# Editing a nanobody against a BON domain protein

The target is a BON domain-containing protein from Chitinophagaceae.

Target sequence: MNVLRFKFSLPALLILLFSFQIQSCKQKNNDGEIQTAIATKTQTDPSFAGVNATVKDGIVTLTGQCNDAPCKTNAEQAVKDIKGVKKVVNNITVAPVVVTADDPLKASVNQTLANYQGVQADVQDGVVTLRGEIKKDRLQQLMMDLNALKPKKIDNQLVIK

Starting nanobody, numbered sequentially along the chain: QVQLQESGGGLVQAGGSLRLSCTASGRTISTYSMGWFRQAPGKDREFVAAILLNLDLTDNAGSVKGRFTISRDNAKNTVYLQMNSLKPEDTAVYYCAATDSQTMYRPESYDYWGQGTQVTVSS

A model of the two together, with the target as the first chain:
Amino acid sequence: MNVLRFKFSLPALLILLFSFQIQSCKQKNNDGEIQTAIATKTQTDPSFAGVNATVKDGIVTLTGQCNDAPCKTNAEQAVKDIKGVKKVVNNITVAPVVVTADDPLKASVNQTLANYQGVQADVQDGVVTLRGEIKKDRLQQLMMDLNALKPKKIDNQLVIK
Amino acid sequence: QVQLQESGGGLVQAGGSLRLSCTASGRTISTYSMGWFRQAPGKDREFVAAILLNLDLTDNAGSVKGRFTISRDNAKNTVYLQMNSLKPEDTAVYYCAATDSQTMYRPESYDYWGQGTQVTVSS
């Protein structure tokens, strides 16, 4: 009776060996190599300006800011192509930043027009072009408010309602 | 094409008054903005006063507020600058300017300029 018990222990040892072999086939951690490859790309590709990356267990987390949606998409795709990357978490924010000489004037005009429903403006080269409709009794105050911003010109295309 | 002619400049003692006139020809001024600017020797041209003619809306530089008044004659295509309580620091060449834009303050906003009239304020 006790001799049959030793025969059953051999199958249990084989099961443990197979389970251990499966667990022993863990993937290599290539996070250092992935981080180096990303750093090389960020030095050679200006589209990565403003993009940061962290790597853990083959998962790359992208953060920072891009100027347009293609920049965000391209950064993710470039990182996906790196050997050893399993997943990309793309937390890049897109902030369209076109800073021109007009940007401060545009911001001030838009803030001013929040008080003038039905009035829209385009700003280019210091010229404020007004479109839409305005009540006659609001026109003087609008012109005072816009002149306080010292635009180069006001092109008034408003219709009096 | 607008031509501007200034008049009324001259020599005056401190505390005195002058009235400058600017007559526009070639187009009616009812849709224009008109202004007065001045330039002392070695200094940049500076804003004095402006009127948005279609709105009858005026403003003056802080340095002349309460002393200078811009006005217009609807019938004569003429803008005036009444200058009271004159000081030696008001000594400059005074320029009339006009634009078909509804702006006031920047010289770069004005397309038409007069030749200027000298105002000299003695101590």

All structures and binding outcomes here are computed predictions, with no laboratory measurement behind them.

## CDR2 and CDR3 along the target's helix and strand

After D100L, Q102K and S109W in CDR3, does the binder hold the target more or less avidly? Far less avidly, the prediction says. In the starting design, binder Q102 rests against target M143 and hydrogen-bonds to target N156, binder S109 bonds to the backbone of target K152, and binder D100 grazes target K153. The variant has no reliable pose, so no single edit can be blamed.

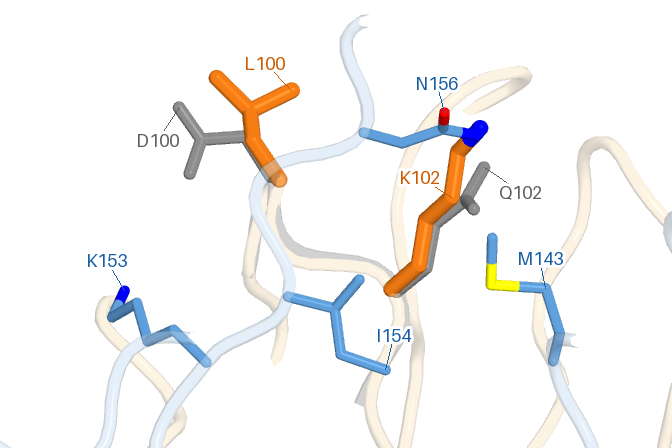
Q102K and D100L are laid onto the earlier pose, with old side chains gray, new ones orange, and target M143, K153, I154 and N156 blue. The close-ups each come from a single predicted structure, whose polar contacts are dashed; the text counts only contacts that most of the models share.

Is it true that L57F, T103G and S109N would leave binding unaffected? No, predicted binding drops steeply. Binder L57, in CDR2, starts against target M144, and binder T103 against target K153 and I154. Glycine removes that threonine's side chain and may loosen CDR3, but the new contacts are too uncertain to read.

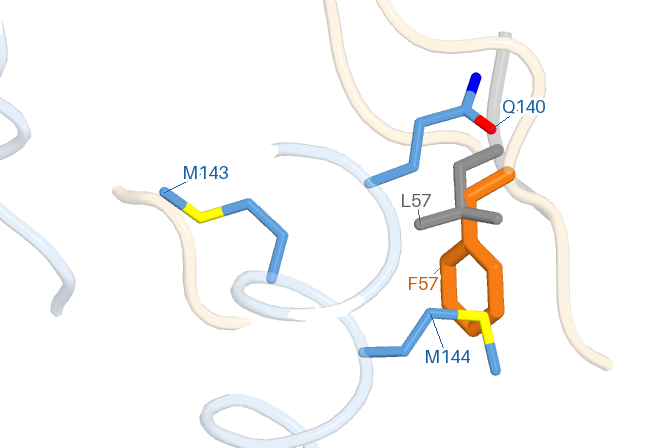
L57F is overlaid on the earlier pose beside target Q140, M143 and M144.

Are L52W, L55Y and S109T likely to strengthen binding? No, they are predicted to weaken it greatly, leaving no dependable pose. In CDR2, L55 starts nestled against target L139, Q140 and M143, while binder L52 brushes target M143 and N147. Larger aromatic rings may crowd this helix.

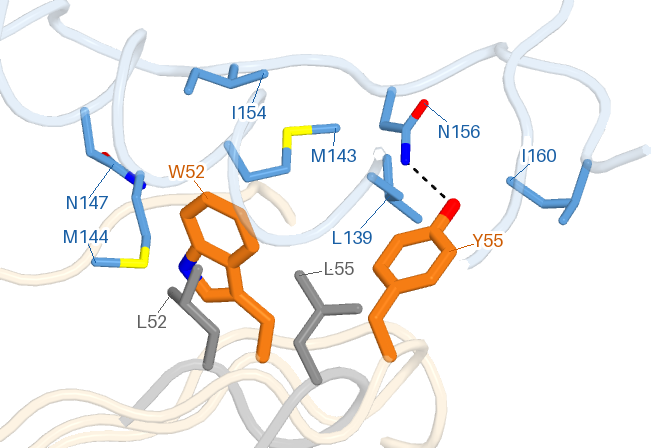
L55Y and L52W appear with target L139, M143, M144 and N147.

After Q102W and S109A, does the binder bind more or less avidly? More avidly, by prediction, and this becomes the running best. Binder W102 keeps the contact with target M143 and the backbone hydrogen bond to target N147. It trades the bond to target N156 for packing, reaches target L139 and I154, and pairs its backbone with that of I154. The broad indole seems suited to this hydrophobic patch between helix and strand. Binder A109 gives up serine's hydrogen bond, so tryptophan is the likelier contributor, though neither edit is tested alone.

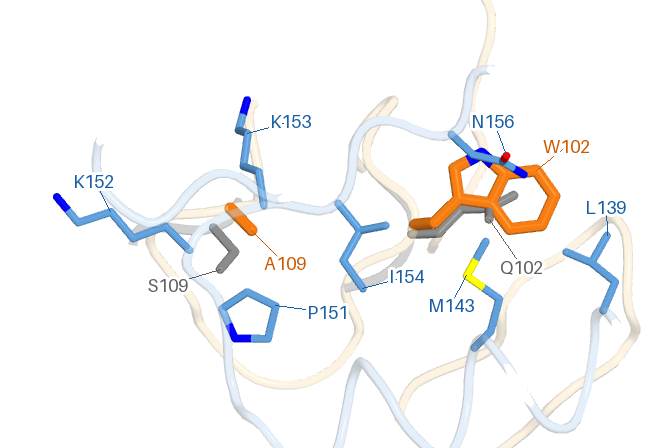
Q102W and S109A appear with target L139, M143, K152, K153, I154 and N156.

Would L57P, T103R and R106K leave binding unaffected? No, modelled binding falls sharply, with no trustworthy pose. In the running best, binder T103 bonds to the backbone of target I154, and binder R106 lies against target K152. Arginine at 103 would bring bulk and positive charge near the target's lysines, while proline could distort CDR2.

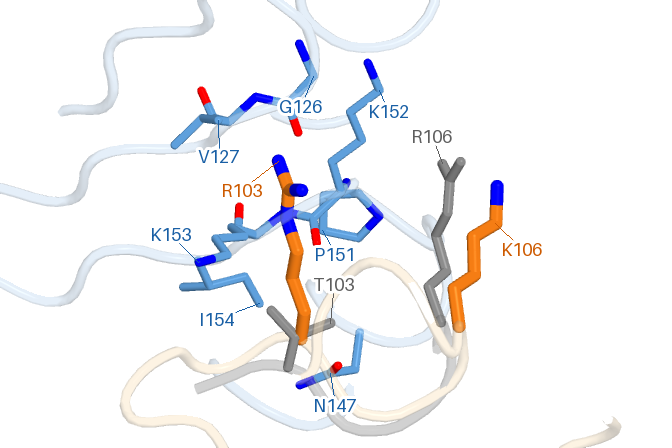
T103R and R106K are laid onto the earlier pose near target K152, K153 and I154.

## Position 57 and the CDR3 contacts

Are L55A and L57Y likely to strengthen binding? No, they are expected to weaken it. Alanine merely grazes target Q140, where leucine also covered L139 and M143. Binder Y57 keeps target M144 but loses Q140, and binder W102 loses its hold on target I154, suggesting that CDR2 edits can unsettle CDR3.

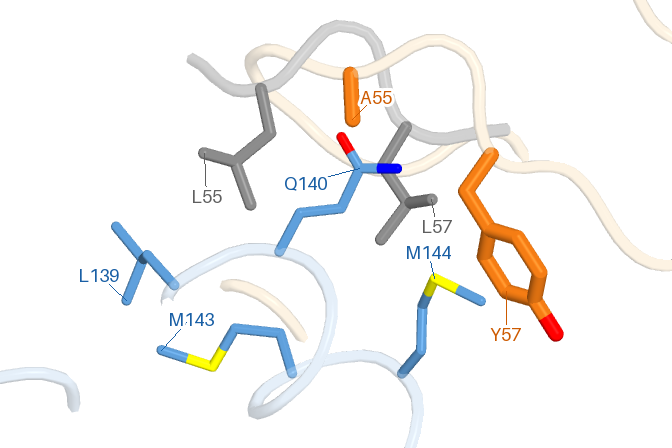
L57Y and L55A appear with target L139, Q140, M143 and M144.

After T31N and L57Y, is binding more or less avid? Less avid, the prediction suggests. Binder position 31, in CDR1, makes no lasting contact before or after. Tyrosine again touches target M144 without Q140, which may explain the loss, although an indirect effect of T31N remains possible.

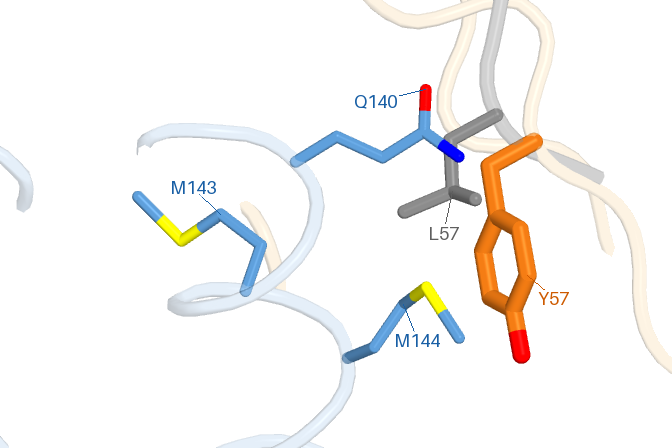
L57Y appears with target Q140, M143 and M144.

Is it true that S101D and Y105W would leave binding unchanged? No, computed binding drops heavily, and the binder cannot be placed reliably. Beforehand, binder S101 touches target K153 and bonds to the backbone of I154, while binder Y105 rests on target N147 and K150. Aspartate beside lysine sounds attractive, but it may fit poorly against the strand, or the larger ring may be at fault.

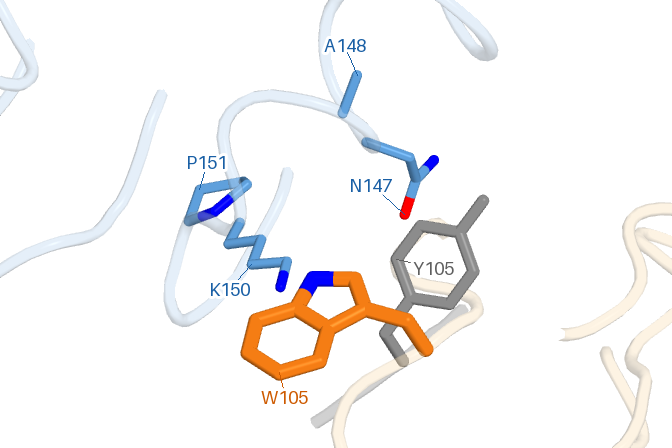
Y105W appears with target N147, A148, K150 and P151.

Are L57Y, D100E and R106N likely to strengthen binding? Yes, predicted binding improves, and all three edits enter the running best. Binder N106 keeps arginine's contact with target K152 and adds a hydrogen bond to its backbone; shedding positive charge near lysines may also help. Binder Y57 now touches both Q140 and M144 on the target, while binder E100 has no steady partner. The gain cannot be assigned to one edit, and it comes despite losing binder S101's hydrogen bond and binder D111's salt bridge to target K153.

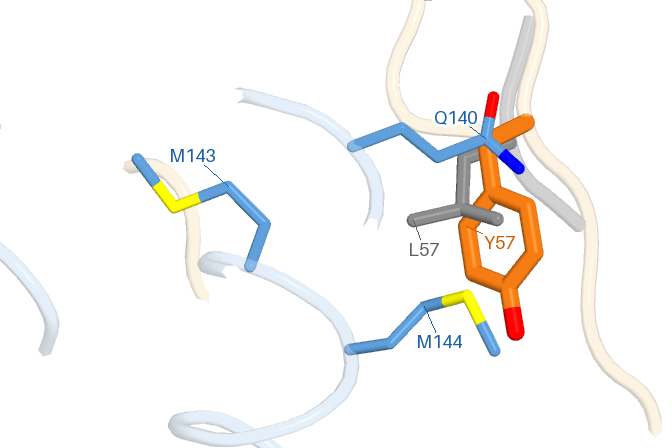
L57Y is shown beside target Q140, M143 and M144.

## The strand edge and adjoining loop

After L55Y and T103A, does the binder bind more or less avidly? Much less avidly in the prediction, with no credible pose. Alanine lacks the hydroxyl with which binder T103 probably bonds to the backbone of target I154. Tyrosine at 55 may also crowd the helix where leucine fits.

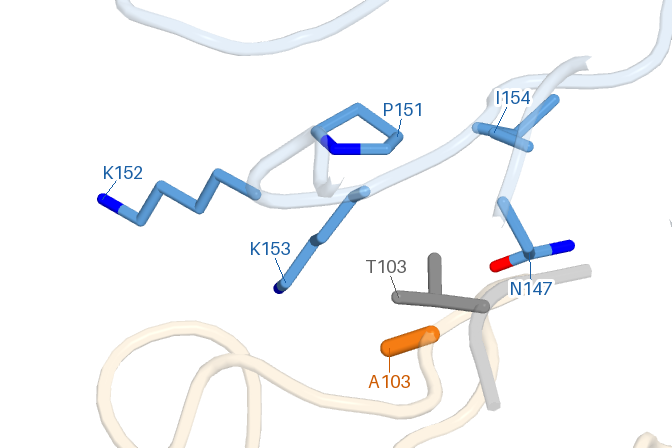
T103A appears with target N147, K152, K153 and I154.

Would W102Q, Y105R and N106T leave binding unaffected? No, predicted binding plunges and the pose becomes uncertain. The edits remove the aromatic rings lying on the target's hydrophobic patch and on its N147 and K150, and replace the asparagine bonded to target K152. The starting design docks with glutamine at 102, so that reversal may not be the whole explanation.

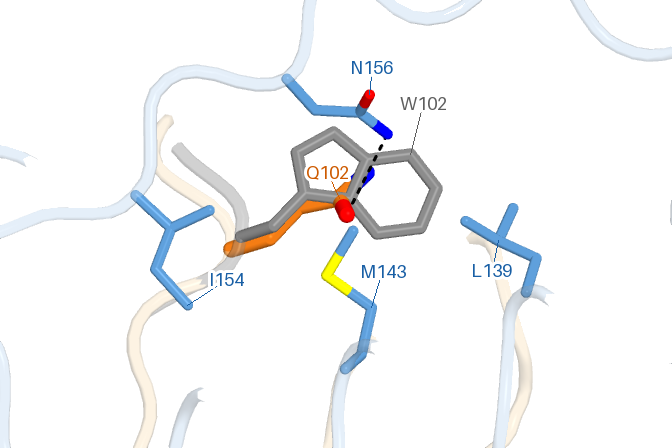
W102Q appears with target L139, M143, I154 and N156.

## CDR2 on the helix

Are L53G, L55A and T58P likely to strengthen binding? Yes, modelled binding rises, and this variant becomes the running best. Binder position 53 stays out of contact, A55 abandons leucine's packing, and P58 only skims target Q140 and M144. Meanwhile binder Y57 shifts from target M144 to L139, and binder M104 picks up target M144. Glycine and proline may reshape the loop so that other residues cover the helix, which could explain why L55A is tolerated here after appearing in an earlier loss.

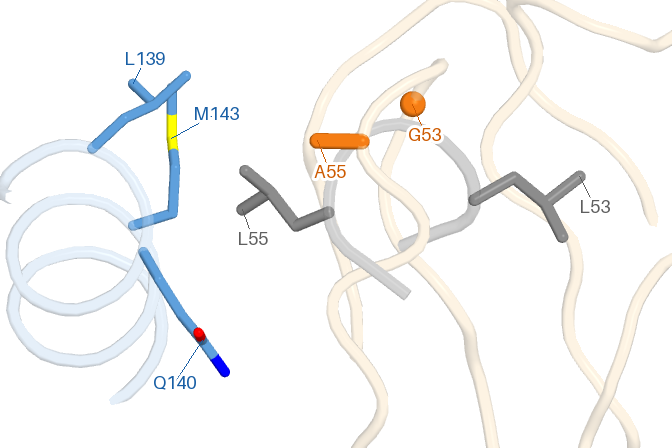
L55A and L53G appear with target L139, Q140 and M143.

After Y57T and P58L, is binding more or less avid? Apparently neither; predicted binding is about the same, and the running best stays. Binder T57 keeps target Q140 and exchanges L139 for M144. Binder L58 grazes target M144, and binder D59 now packs there too, perhaps compensating for the lost ring.

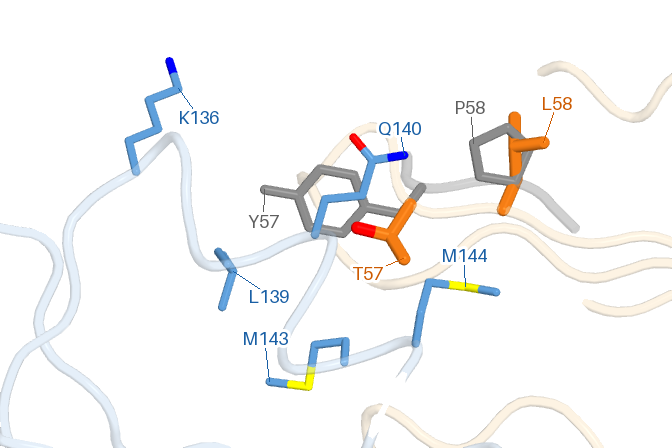
Y57T and P58L appear with target L139, Q140, M143 and M144.

## The patch between helix and strand

Is it true that P58L, S101K and W102E would leave binding unaffected? No, computed binding falls drastically, without a reliable pose. Glutamate would put a charge where tryptophan covers target L139, M143 and I154, and lysine at 101 would face target K153. Either seems a likelier culprit than P58L, which has just appeared in a neutral variant.

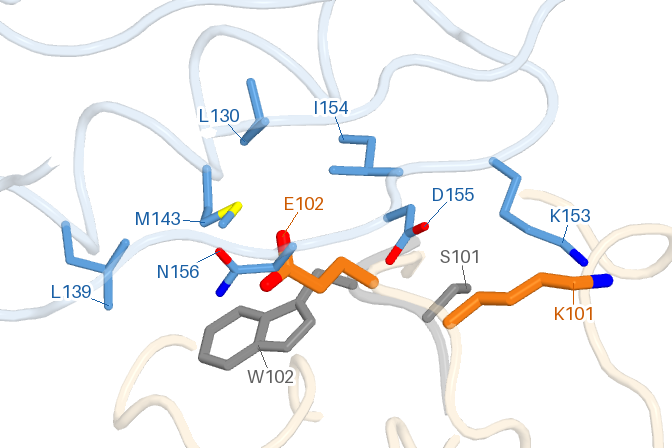
W102E and S101K are overlaid on the earlier pose near target L139, M143, K153 and I154.

Are L52W, W102Y and T103F likely to strengthen binding? No, they are predicted to weaken it severely, and no clear pose emerges. Binder L52 already lies against target M143, so tryptophan may not fit. Tyrosine offers the patch a smaller ring, and phenylalanine at 103 has no hydroxyl for the backbone of target I154.

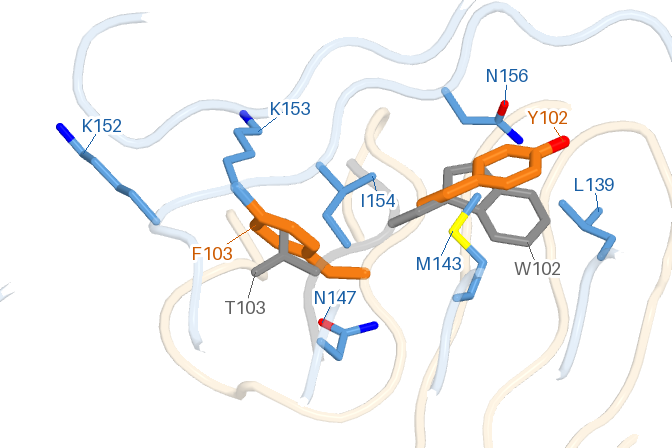
W102Y and T103F appear with target L139, M143, K153, I154 and N156.

After L52F, W102L and Y105F, does the binder bind more or less avidly? Far less avidly, by prediction, although it still docks. Binder F52 and F105 keep their predecessors' contacts. Binder L102 keeps the backbone hydrogen bonds but no longer reaches target L139, which binder Y57 also leaves, and binder M104 loses target M144. Uncovering L139 may be costly, though the extra bulk at 52 or missing hydroxyl at 105 could matter too.

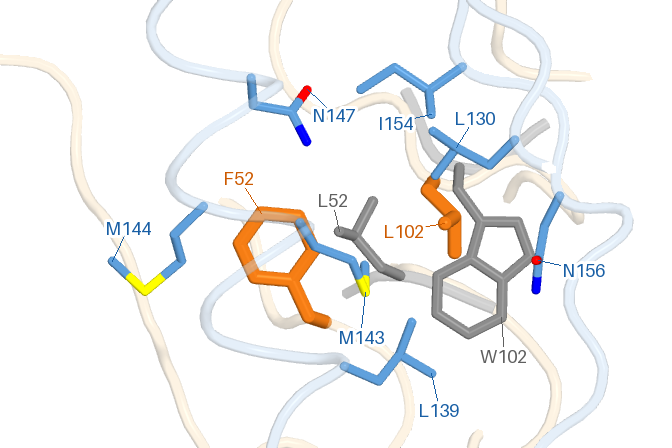
W102L and L52F appear with target L139, M143, I154 and N156.

Would Y57F, Y105G and N106Q leave binding unchanged? No, modelled binding drops a long way. Binder F57 preserves tyrosine's contacts, but G105 loses target N147 and K150, and binder Q106 touches target K150 instead of bonding to the backbone of K152. These CDR3 losses probably dominate, even though binder S101's hydrogen bond and D111's salt bridge return.

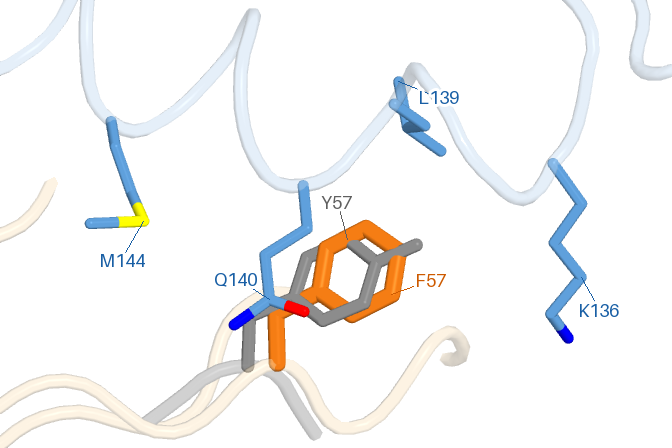
Y57F appears with target K136, L139, Q140 and M144.

Are Y57F and W102K likely to strengthen binding? No, predicted binding is far weaker, and the pose is unresolved. Since phenylalanine at 57 can retain target L139 and Q140, suspicion falls on lysine, a flexible, charged substitute for the indole on the hydrophobic patch.

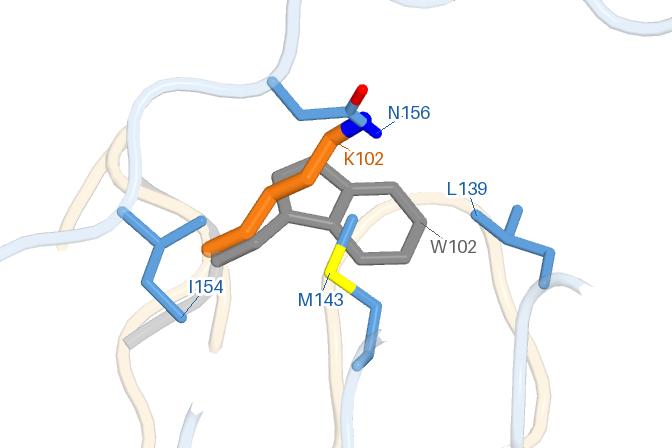
W102K is laid onto the earlier pose beside target L139, M143, I154 and N156.

## The whole interface

The best design carries L53G, L55A, L57Y, T58P, D100E, Q102W, R106N and S109A. It is predicted to bind far better than the starting nanobody, with a confidently modelled interface.

Final sequence: QVQLQESGGGLVQAGGSLRLSCTASGRTISTYSMGWFRQAPGKDREFVAAILGNADYPDNAGSVKGRFTISRDNAKNTVYLQMNSLKPEDTAVYYCAATESWTMYNPEAYDYWGQGTQVTVSS

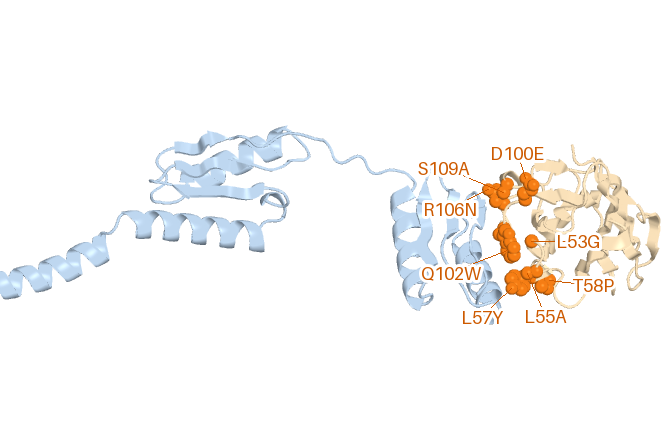
The final complex shows the target in pale blue and the binder in pale orange, with side chains that differ from the start as orange spheres.

What does this target want from a binder? The predictions favor tryptophan at binder position 102, spanning target L139, M143, I154 and N156. Beside it they favor a small hydrogen-bonding threonine at 103 against the strand, methionine at 104 on the helix, tyrosine at 105 over target N147 and K150, and a neutral asparagine at 106 reaching the backbone of target K152. Serine remains at 101, against target K153.

In CDR2, they favor covering the helix, here with binder L52 on target M143 and binder Y57 on target L139 and Q140, though another arrangement fares similarly. They disfavor variants with charge at 101 or 102, a smaller side chain at 102, aromatic bulk at 52 or 55, or replacements at 103 or 105. Because every variant combines edits, each of these preferences is an inference.